Engineer: What is the target?

Analyst: A peptidase S9 prolyl oligopeptidase catalytic domain-containing protein from Pseudomonadota, possibly one domain of it. Enzymes of this family are serine peptidases.

Engineer: These are the two chains, with a 92-residue minibinder as the first parent sequence.
Target: MRWLGLRVPALSLDKGWNTPKRALHLEHDLVGYRKQIVPSSDNRALRAAASFTGDVLLVESEHDEIVPHTAIASYLQAFLRAHSLTYRIIDGADHGLSDDASQRAYTALVVNWLTEMVAGRRAGARGAAPAQPRT
Starting binder: DKNLEAFEEIAENQKPGSIALPVSEDGITILRIFVKAGADFEKAFEFGRNLALQLVDVLKKAGFKDDKLLLEVKVIDDGKEEIRTEEFEINN

Folding the sequences together gives this model.
């Protein structure tokens, strides 16, 4: 597997927190957990991100009411071994892309990114220089 | 494959929105989109079809040799999976 696109990836607590009583406590703990930069060694999904060596697109919604920027930053820091990391923010978007303009913007980002990845991989199956992140 | 293991770990711990994941296998490119249980699966599938049609055009123009693109929309819910697929011709 070579290409991974993530849209507003949620940072979830590791297994063991899914009891009914824990679910109410977990909701409160989850809000606080996501508001910090989590070291990649402390979370299974972030450890997995730290070992991923392919091309990554990470898309954040500017007005995400569910996933705060710090959770996105935790993933950004974890992808240290990625061949390339492309980070984009959709202006005015919420978590669910409820606005048609936001949905079109996300589709365009994915198509443009996949176009770049396909062209790069076809031209140089290995040894391609890492792409610089765009801001 | 370490990248496949990393992907499976990320997907297993996510309550996902849409995730695009093109993979080439045996002349077929696979586009995967993950959705959480209870999400609007039909809307996610329609998004996937729109993306797949645009990606087919890109792959043709780039001279990609794969014959087909497989769209795969997966629902993930606590170890249970439901999958809906559609094939698209790239080179035909």
């Amino acid at each position: 597997m070579r290409w991974l696109g993530l849209r507003v990836p949620a940072l979830s607590l590791d297994k063991g927190w899914n009891t009914p009583k824990r679910a109410l406590h977990l909701e409160h703990d989850l809000v606080g957990y996501r508001k910090q930069i989590v070291p990649s060694s402390d979370n299974r999904a972030l450890r997995a991100a730290a070992s991923f060596t392919g091309d990554v697109l990470l898309v954040e919604s500017e007005h995400d009411e569910i996933v705060p920027h710090t959770a996105i930053a935790s993933y950004l820091q974890a992808f240290l071994r990625a061949h390339s990391l492309t980070y984009r923010i959709i202006d005015g978007a919420d978590h669910g892309l409820s606005d048609d303009a936001s949905q079109r913007a996300y589709t365009a980002l994915v198509v443009n990114w996949l176009t770049e990845m396909v062209a790069g991989r076809r031209a140089g199956a290995r040894g391609a220089a890492p792409a610089q992140p765009r801001t | 494959d370490k990248n496949l293991e990393a992907f499976e770990e990320i997907a297993e711990n996510q309550k996902p929105g849409s995730i695009a994941l093109p993979v080439s296998e045996d002349g077929i490119t696979i586009l995967r989109i993950f959705v959480k249980a209870g999400a609007d699966f039909e809307k996610a599938f329609e998004f996937g079809r729109n993306l797949a049609l645009q990606l087919v055009d890109v792959l043709k123009k780039a001279g990609f040799k794969d014959d087909k693109l497989l769209l795969e929309v997966k629902v993930i819910d606590d170890g249970k999976e439901e999958i809906r697929t559609e094939e698209f011709e790239i080179n035909n």
What does the site look like?

Analyst: It combines three target surfaces: the N-terminal strand, R2 to R7; a short helix around R44, A45, A48 and A49; and a long helix from Q103 to R122, lined with V110, L114 and V118. Much of it is greasy, with arginines at R2, R44 and R122. The binder lays helix 1 near the short helix, strand 1 along the target's strand, and helix 2 against the long helix. Both the structures and the effects on binding are computed; nothing here has been measured in an experiment.

Engineer: Start with I19F. Binder I19, on strand 1, packs against target L6. Is the I19F variant a stronger binder than the parent sequence?

Analyst: No, the predicted strength is equivalent, so the parent sequence stays. F19 reaches G5, V110, W113 and L114, and its backbone pairs with that of G5. The larger aromatic ring probably explains the wider contact, but the extra contacts bring no predicted gain.

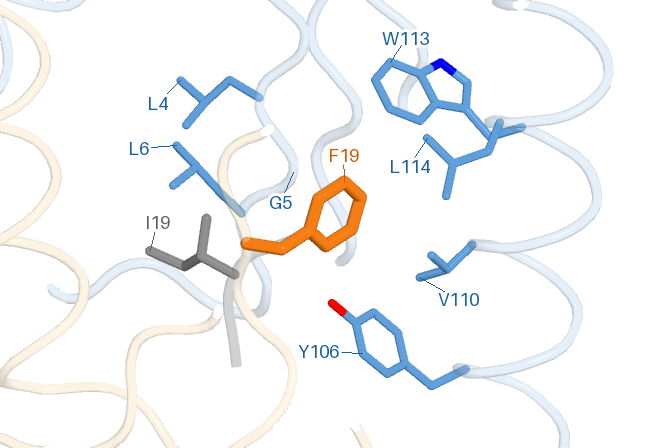
Close-up of I19F, with the old side chain gray, the new one orange and target residues L4, G5, L6, Y106, V110, W113 and L114 blue. These views use one predicted model apiece and draw its polar contacts as dashes; only those that persist from model to model count as bonds in the text.

Engineer: Next door is S18M. The backbone of S18 hydrogen-bonds to target Y106. Does this variant gain or lose affinity?

Analyst: Neither; predicted affinity is conserved, and the parent sequence is unchanged. M18 packs on L6 instead, and the bond to Y106 is no longer seen. A plausible reading is that new hydrophobic contact offsets the lost polar one.

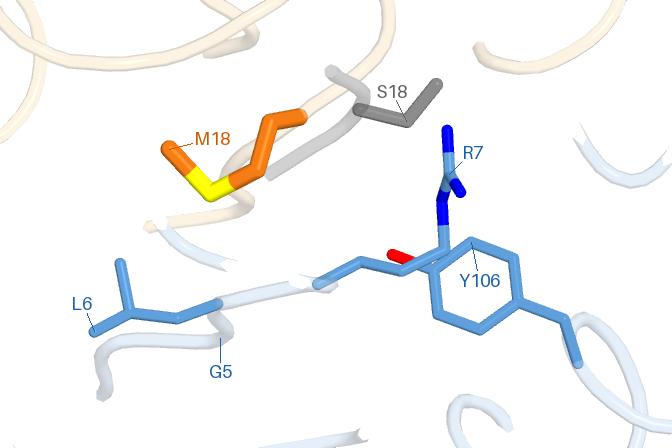
Close-up of S18M with target residues G5, L6, R7 and Y106.

Engineer: Now Q14V, in the loop after helix 1, where Q14 packs on target P9. Is it predicted to strengthen or weaken binding?

Analyst: Neither; predicted binding stays about the same, and the parent sequence is kept. V14 only grazes L6, while binder K15 now packs on V8 and the S18 side chain bonds to the backbone of R7. Those neighboring contacts may make up for the loss at P9.

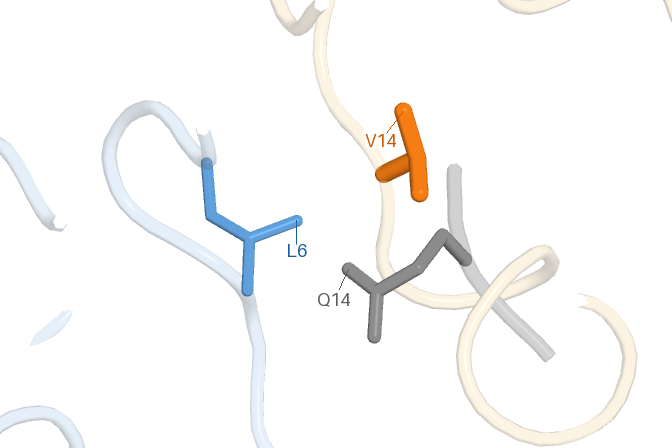
Close-up of Q14V near target L6, with the old binder laid onto the new pose.

Engineer: On helix 2, L55 packs on target L114. Would L55R disrupt binding?

Analyst: Yes, the model predicts severe disruption, so L55R is dropped. The prediction doesn't settle on a reliable placement for the complex, so no new contacts can be read. The likely problem is a positive charge where the parent sequence has a greasy side chain against leucine.

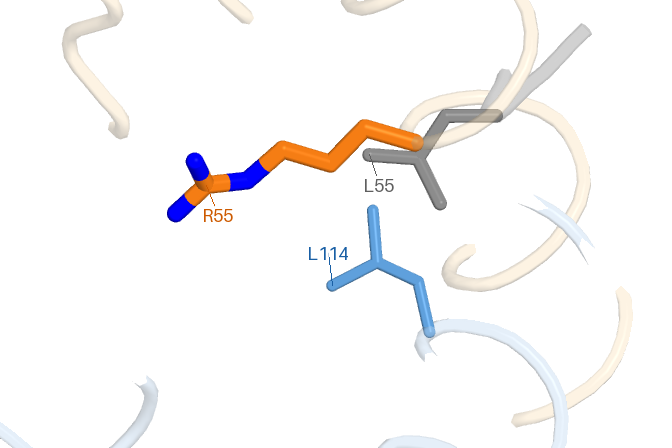
Close-up of L55R near target L114, with the variant laid onto the earlier design's pose.

Engineer: The next design pairs two mutations, E9K + L51A. E9, on helix 1, forms a salt bridge with target R44; L51, on helix 2, packs on V110. Is the double variant stronger than the parent sequence?

Analyst: No, it is predicted to be weaker, and the parent sequence stands. K9 packs on A48 without the salt bridge, and A51 has only slight contact with V111. Binder F47 picks up V110, N13 picks up A45 and F64 picks up R121. Lost charge pairing and a smaller side chain could each contribute, but this design can't separate them.

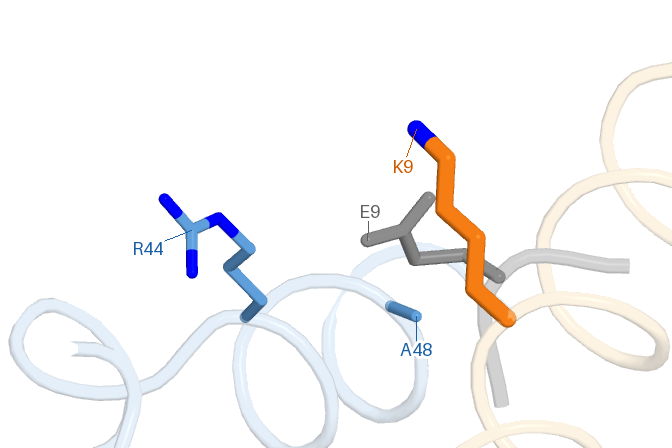
Close-up of E9K with target residues R44 and A48.

Engineer: Another pair: K15S + K36P. Both lysines sit in loops, and neither has a steady target contact. Does the variant gain or lose affinity?

Analyst: It gains affinity, by prediction, and becomes the new parent sequence. S15 packs on R7, and its side chain hydrogen-bonds to the backbone of R7 and V8. The S18 side chain also bonds to the backbone of R7, and I19 packs on L114. P36 still touches nothing on the target. The contacts point toward S15, but the two mutations were not tested apart.

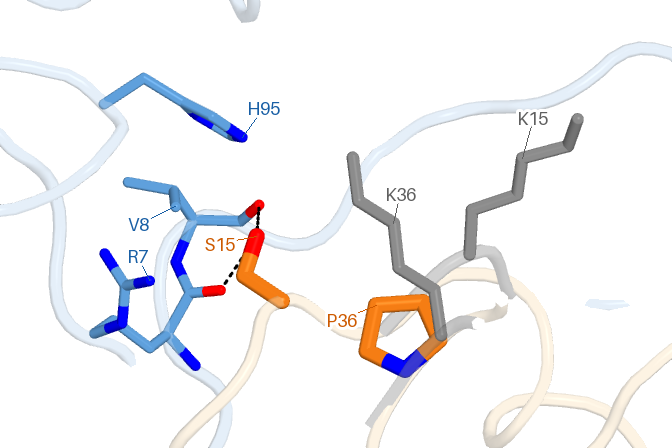
Close-up of K15S + K36P with target residues R7, V8 and H95, the old binder laid onto the new pose.

Engineer: From that new parent sequence, take L59V. L59, on helix 2, packs on target V118. Is binding predicted to strengthen or weaken?

Analyst: It is predicted to weaken, so L59 stays. V59 has no steady target contact, probably because the shorter side chain falls short of V118.

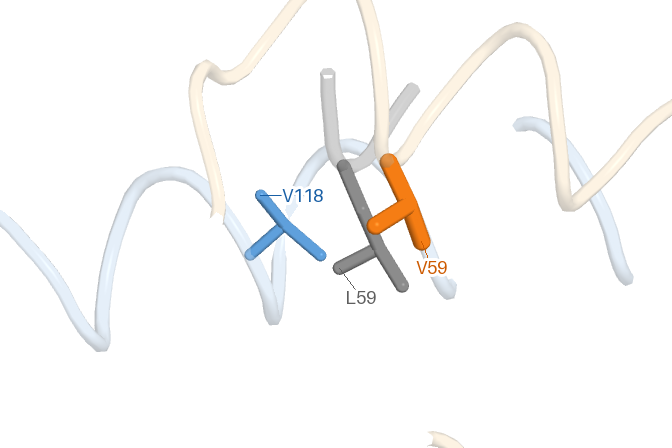
Close-up of L59V with target residue V118.

Engineer: Back to position 18 with S18A. In this parent sequence, the S18 side chain hydrogen-bonds to the backbone of target R7. Would the mutation disrupt binding?

Analyst: Yes, binding is predicted to be weaker, and serine is retained. A18 makes only faint contact with G5 and L6. Alanine has no hydroxyl to replace the lost bond. Binder N13 also loses contacts with A10 and S12, and S15 loses its bond to R7.

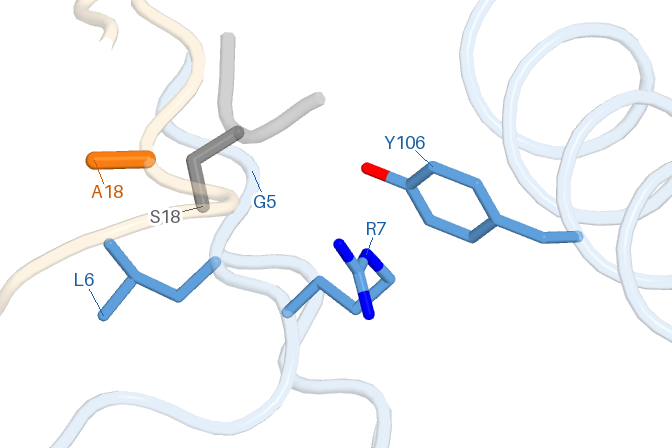
Close-up of S18A with target residues G5, L6, R7 and Y106.

Engineer: Then S15L. S15 packs on target R7, and its side chain bonds to the backbone of R7 and V8. Is the leucine variant a stronger binder?

Analyst: No, it is predicted to be weaker, and S15 remains. L15 just brushes R7, the binder shifts, and N3 and A6 lose their packing on F52. N3 also loses a bond to the backbone of T53. Leucine can't replace the serine's polar bonds, which may be part of the cost.

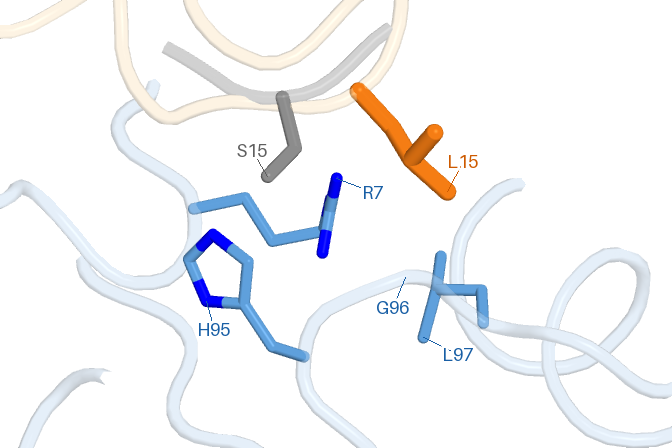
Close-up of S15L with target residues R7, H95, G96 and L97, the old binder laid onto the new pose.

Engineer: The same serine, with the same contacts, becomes methionine in S15M. Does affinity rise or fall?

Analyst: It loses affinity in the prediction, and the parent sequence holds. M15 has no steady target contact, and N13 loses its bonds to A10 and S12. As with leucine, a nonpolar side chain gives up the serine's hydrogen bonds.

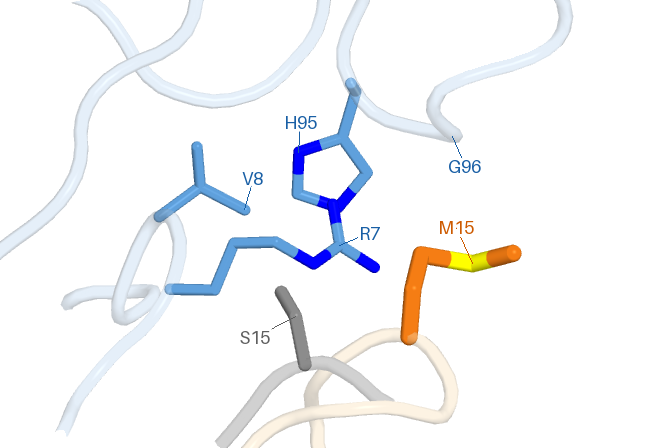
Close-up of S15M with target residues R7, V8, H95 and G96.

Engineer: Now Q14R + F47H. Q14 lightly touches target L6, R7 and P9; F47, on helix 2, packs on Y106 and T107. Is this pair predicted to strengthen or weaken binding?

Analyst: It is predicted to weaken it, so neither mutation is kept. The R14 side chain bonds to the backbone of W17 and T19, while H47 bonds to and packs on Q103. The binder shifts, and I10 loses A48. Replacing a greasy ring with a more polar one may cost packing at Y106 and T107, but the two effects can't be separated.

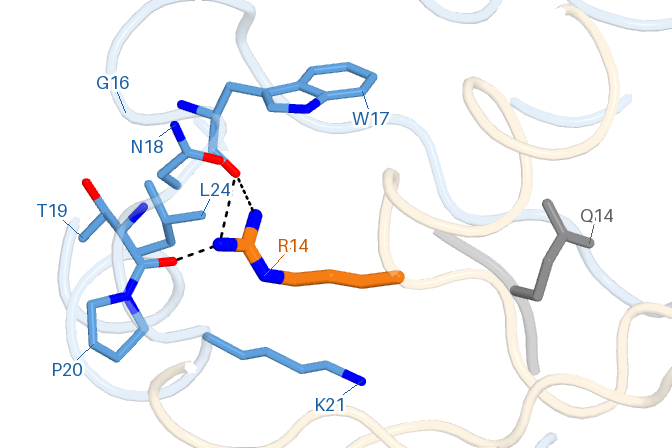
Close-up of Q14R with target residues G16, W17, N18, T19, P20, K21 and L24, the old binder laid onto the new pose.

Engineer: On strand 1, A20 packs on target M1. Would A20I disrupt binding?

Analyst: Yes, the prediction is weaker binding, and alanine stays. I20 packs on L4 and the binder shifts. N3 trades its contacts with F52 and T53 for a bond to S51, while F7 gains A48 and A49. The bulkier side chain may force that rearrangement.

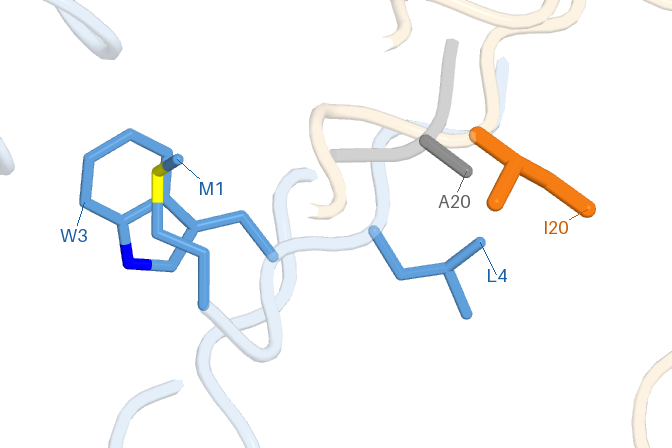
Close-up of A20I with target residues M1, W3 and L4.

Engineer: Next, G17A + L55Y. The G17 backbone bonds to target Y106, and L55 packs on L114. Is the variant stronger than the parent sequence?

Analyst: No, weaker by prediction, and the parent sequence carries on. A17 only skims L6 and R7. Y55 keeps L114 and adds V118, yet N13 loses its contacts with A10 and S12. The contacts don't show which mutation is responsible.

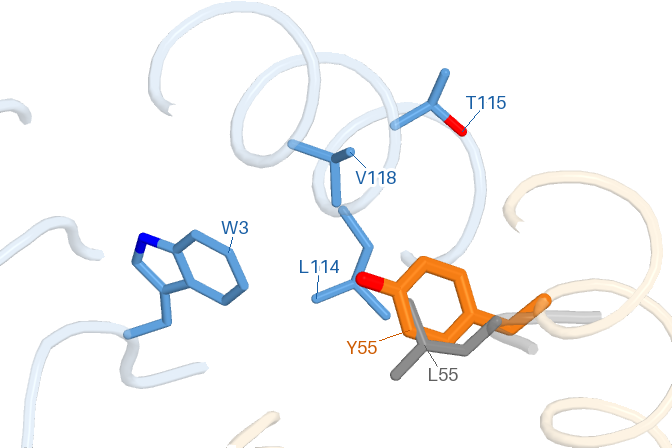
Close-up of L55Y with target residues W3, L114, T115 and V118.

Engineer: What about E12H? E12 is in a loop with no steady target contact. Does the variant gain or lose affinity?

Analyst: Neither; computed affinity is conserved, and E12 stays. H12 also lacks a steady contact, which fits the flat result.

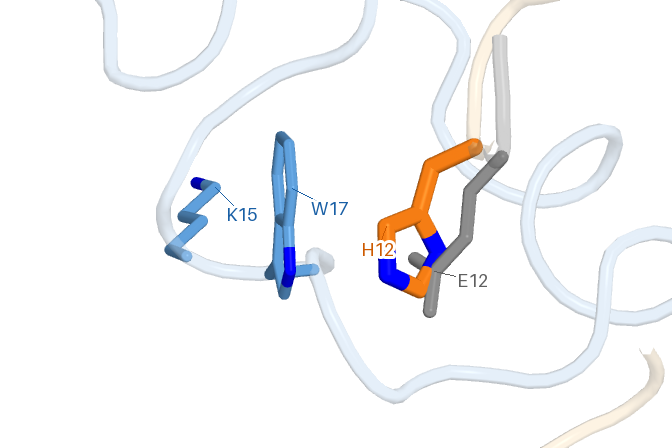
Close-up of E12H with target residues K15 and W17.

Engineer: Return to position 55 with L55I, where the leucine packs on target L114. Is binding predicted to strengthen or weaken?

Analyst: It is predicted to strengthen, so L55I joins the parent sequence. I55 packs on V110, and the binder shifts. Q14 gains P9, while the backbones of P16 and G17 bond to H95 and R7; N13 loses A10 and S12. Isoleucine keeps the position greasy, but the mixed contact changes don't clearly explain the gain.

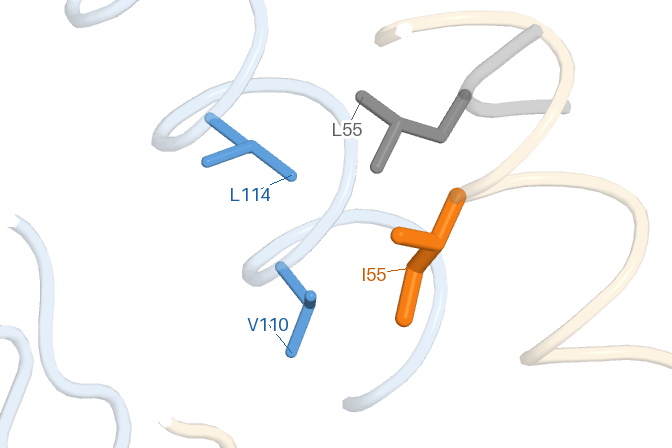
Close-up of L55I with target residues V110 and L114.

Engineer: With I55 in place, E9 packs on target R44 and A48. Would E9W disrupt binding?

Analyst: Yes, severely, according to the prediction, and E9 is kept. W9 still packs on R44 and A48 and adds W17, so lost contact at this position isn't the explanation. The binder shifts, and N3 loses M1. Losing the negative charge beside R44 is a likely factor.

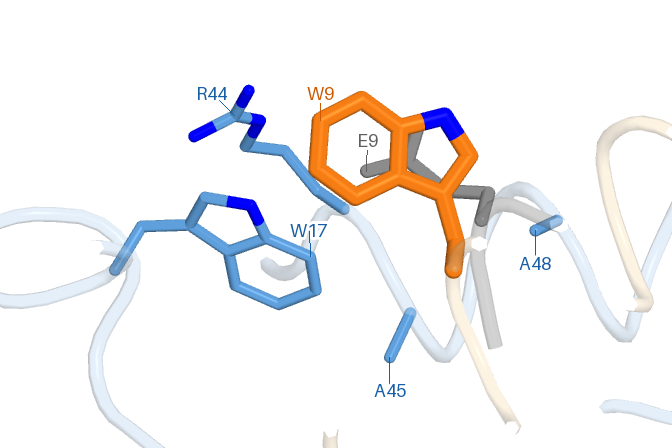
Close-up of E9W with target residues W17, R44, A45 and A48.

Engineer: And P22L? P22, on strand 1, packs on target M1. Is this variant a stronger binder than the parent sequence?

Analyst: Yes, it is predicted to be stronger, and it becomes the parent sequence. L22 packs on R2 and F52. D1 forms a salt bridge with R2, the S24 side chain bonds to R2, and the backbone of E25 pairs with that of M1. N3 gives up its M1 contacts. Leucine's larger greasy side chain plausibly suits F52.

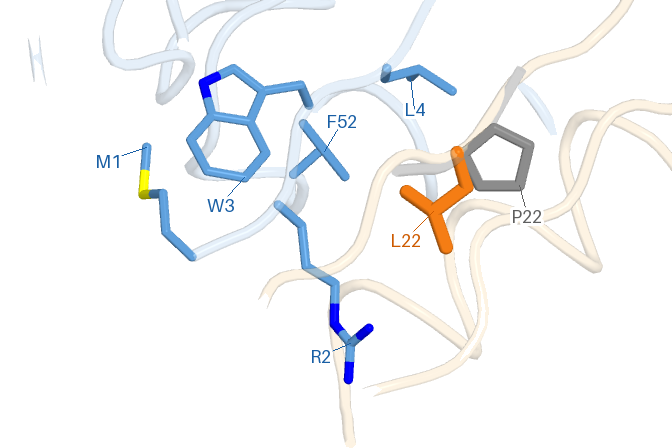
Close-up of P22L with target residues M1, R2, W3, L4 and F52.

Engineer: Which design is best overall?

Analyst: This last one, carrying K15S, K36P, P22L and L55I. Its predicted binding is far stronger than the starting binder's.
Final binder: DKNLEAFEEIAENQSPGSIALLVSEDGITILRIFVPAGADFEKAFEFGRNLALQIVDVLKKAGFKDDKLLLEVKVIDDGKEEIRTEEFEINN

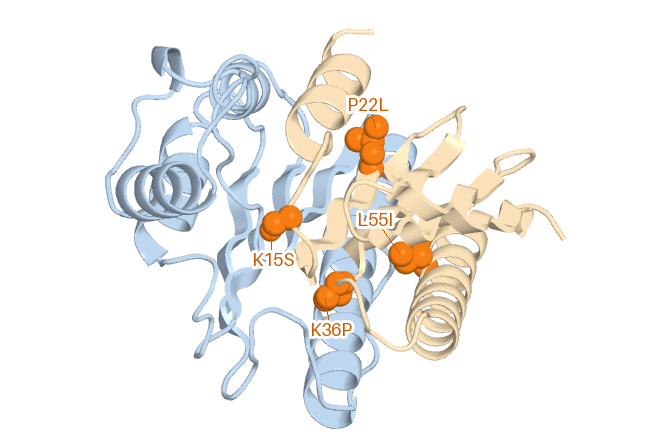
The whole final complex, target pale blue and binder pale orange, with the side chains that differ from the start as orange spheres.

Engineer: So what does this target want from a binder?

Analyst: The predictions favor greasy side chains on helix 2 facing V110, L114 and V118. Position 55 does best as isoleucine and very badly as arginine, and position 59 needs leucine's reach. L51 and F47 pack there too, though their replacements were tested only in pairs.

On helix 1, keep an acid at position 9 beside R44; tryptophan is strongly disfavored, and lysine did poorly alongside L51A. Along the strand, leucine at 22 suits R2 and F52, while position 20 favors small alanine over isoleucine. Serine at 15 is favored over leucine or methionine, though its gain over lysine came together with K36P. Serine at 18 matters once its side chain bonds to R7; before that, methionine was tolerated.

Avoid positive charge against the greasy helix, and avoid giving up polar bonds to the target's strand for nonpolar bulk. Extra contacts alone are no guarantee, as I19F and E9W show.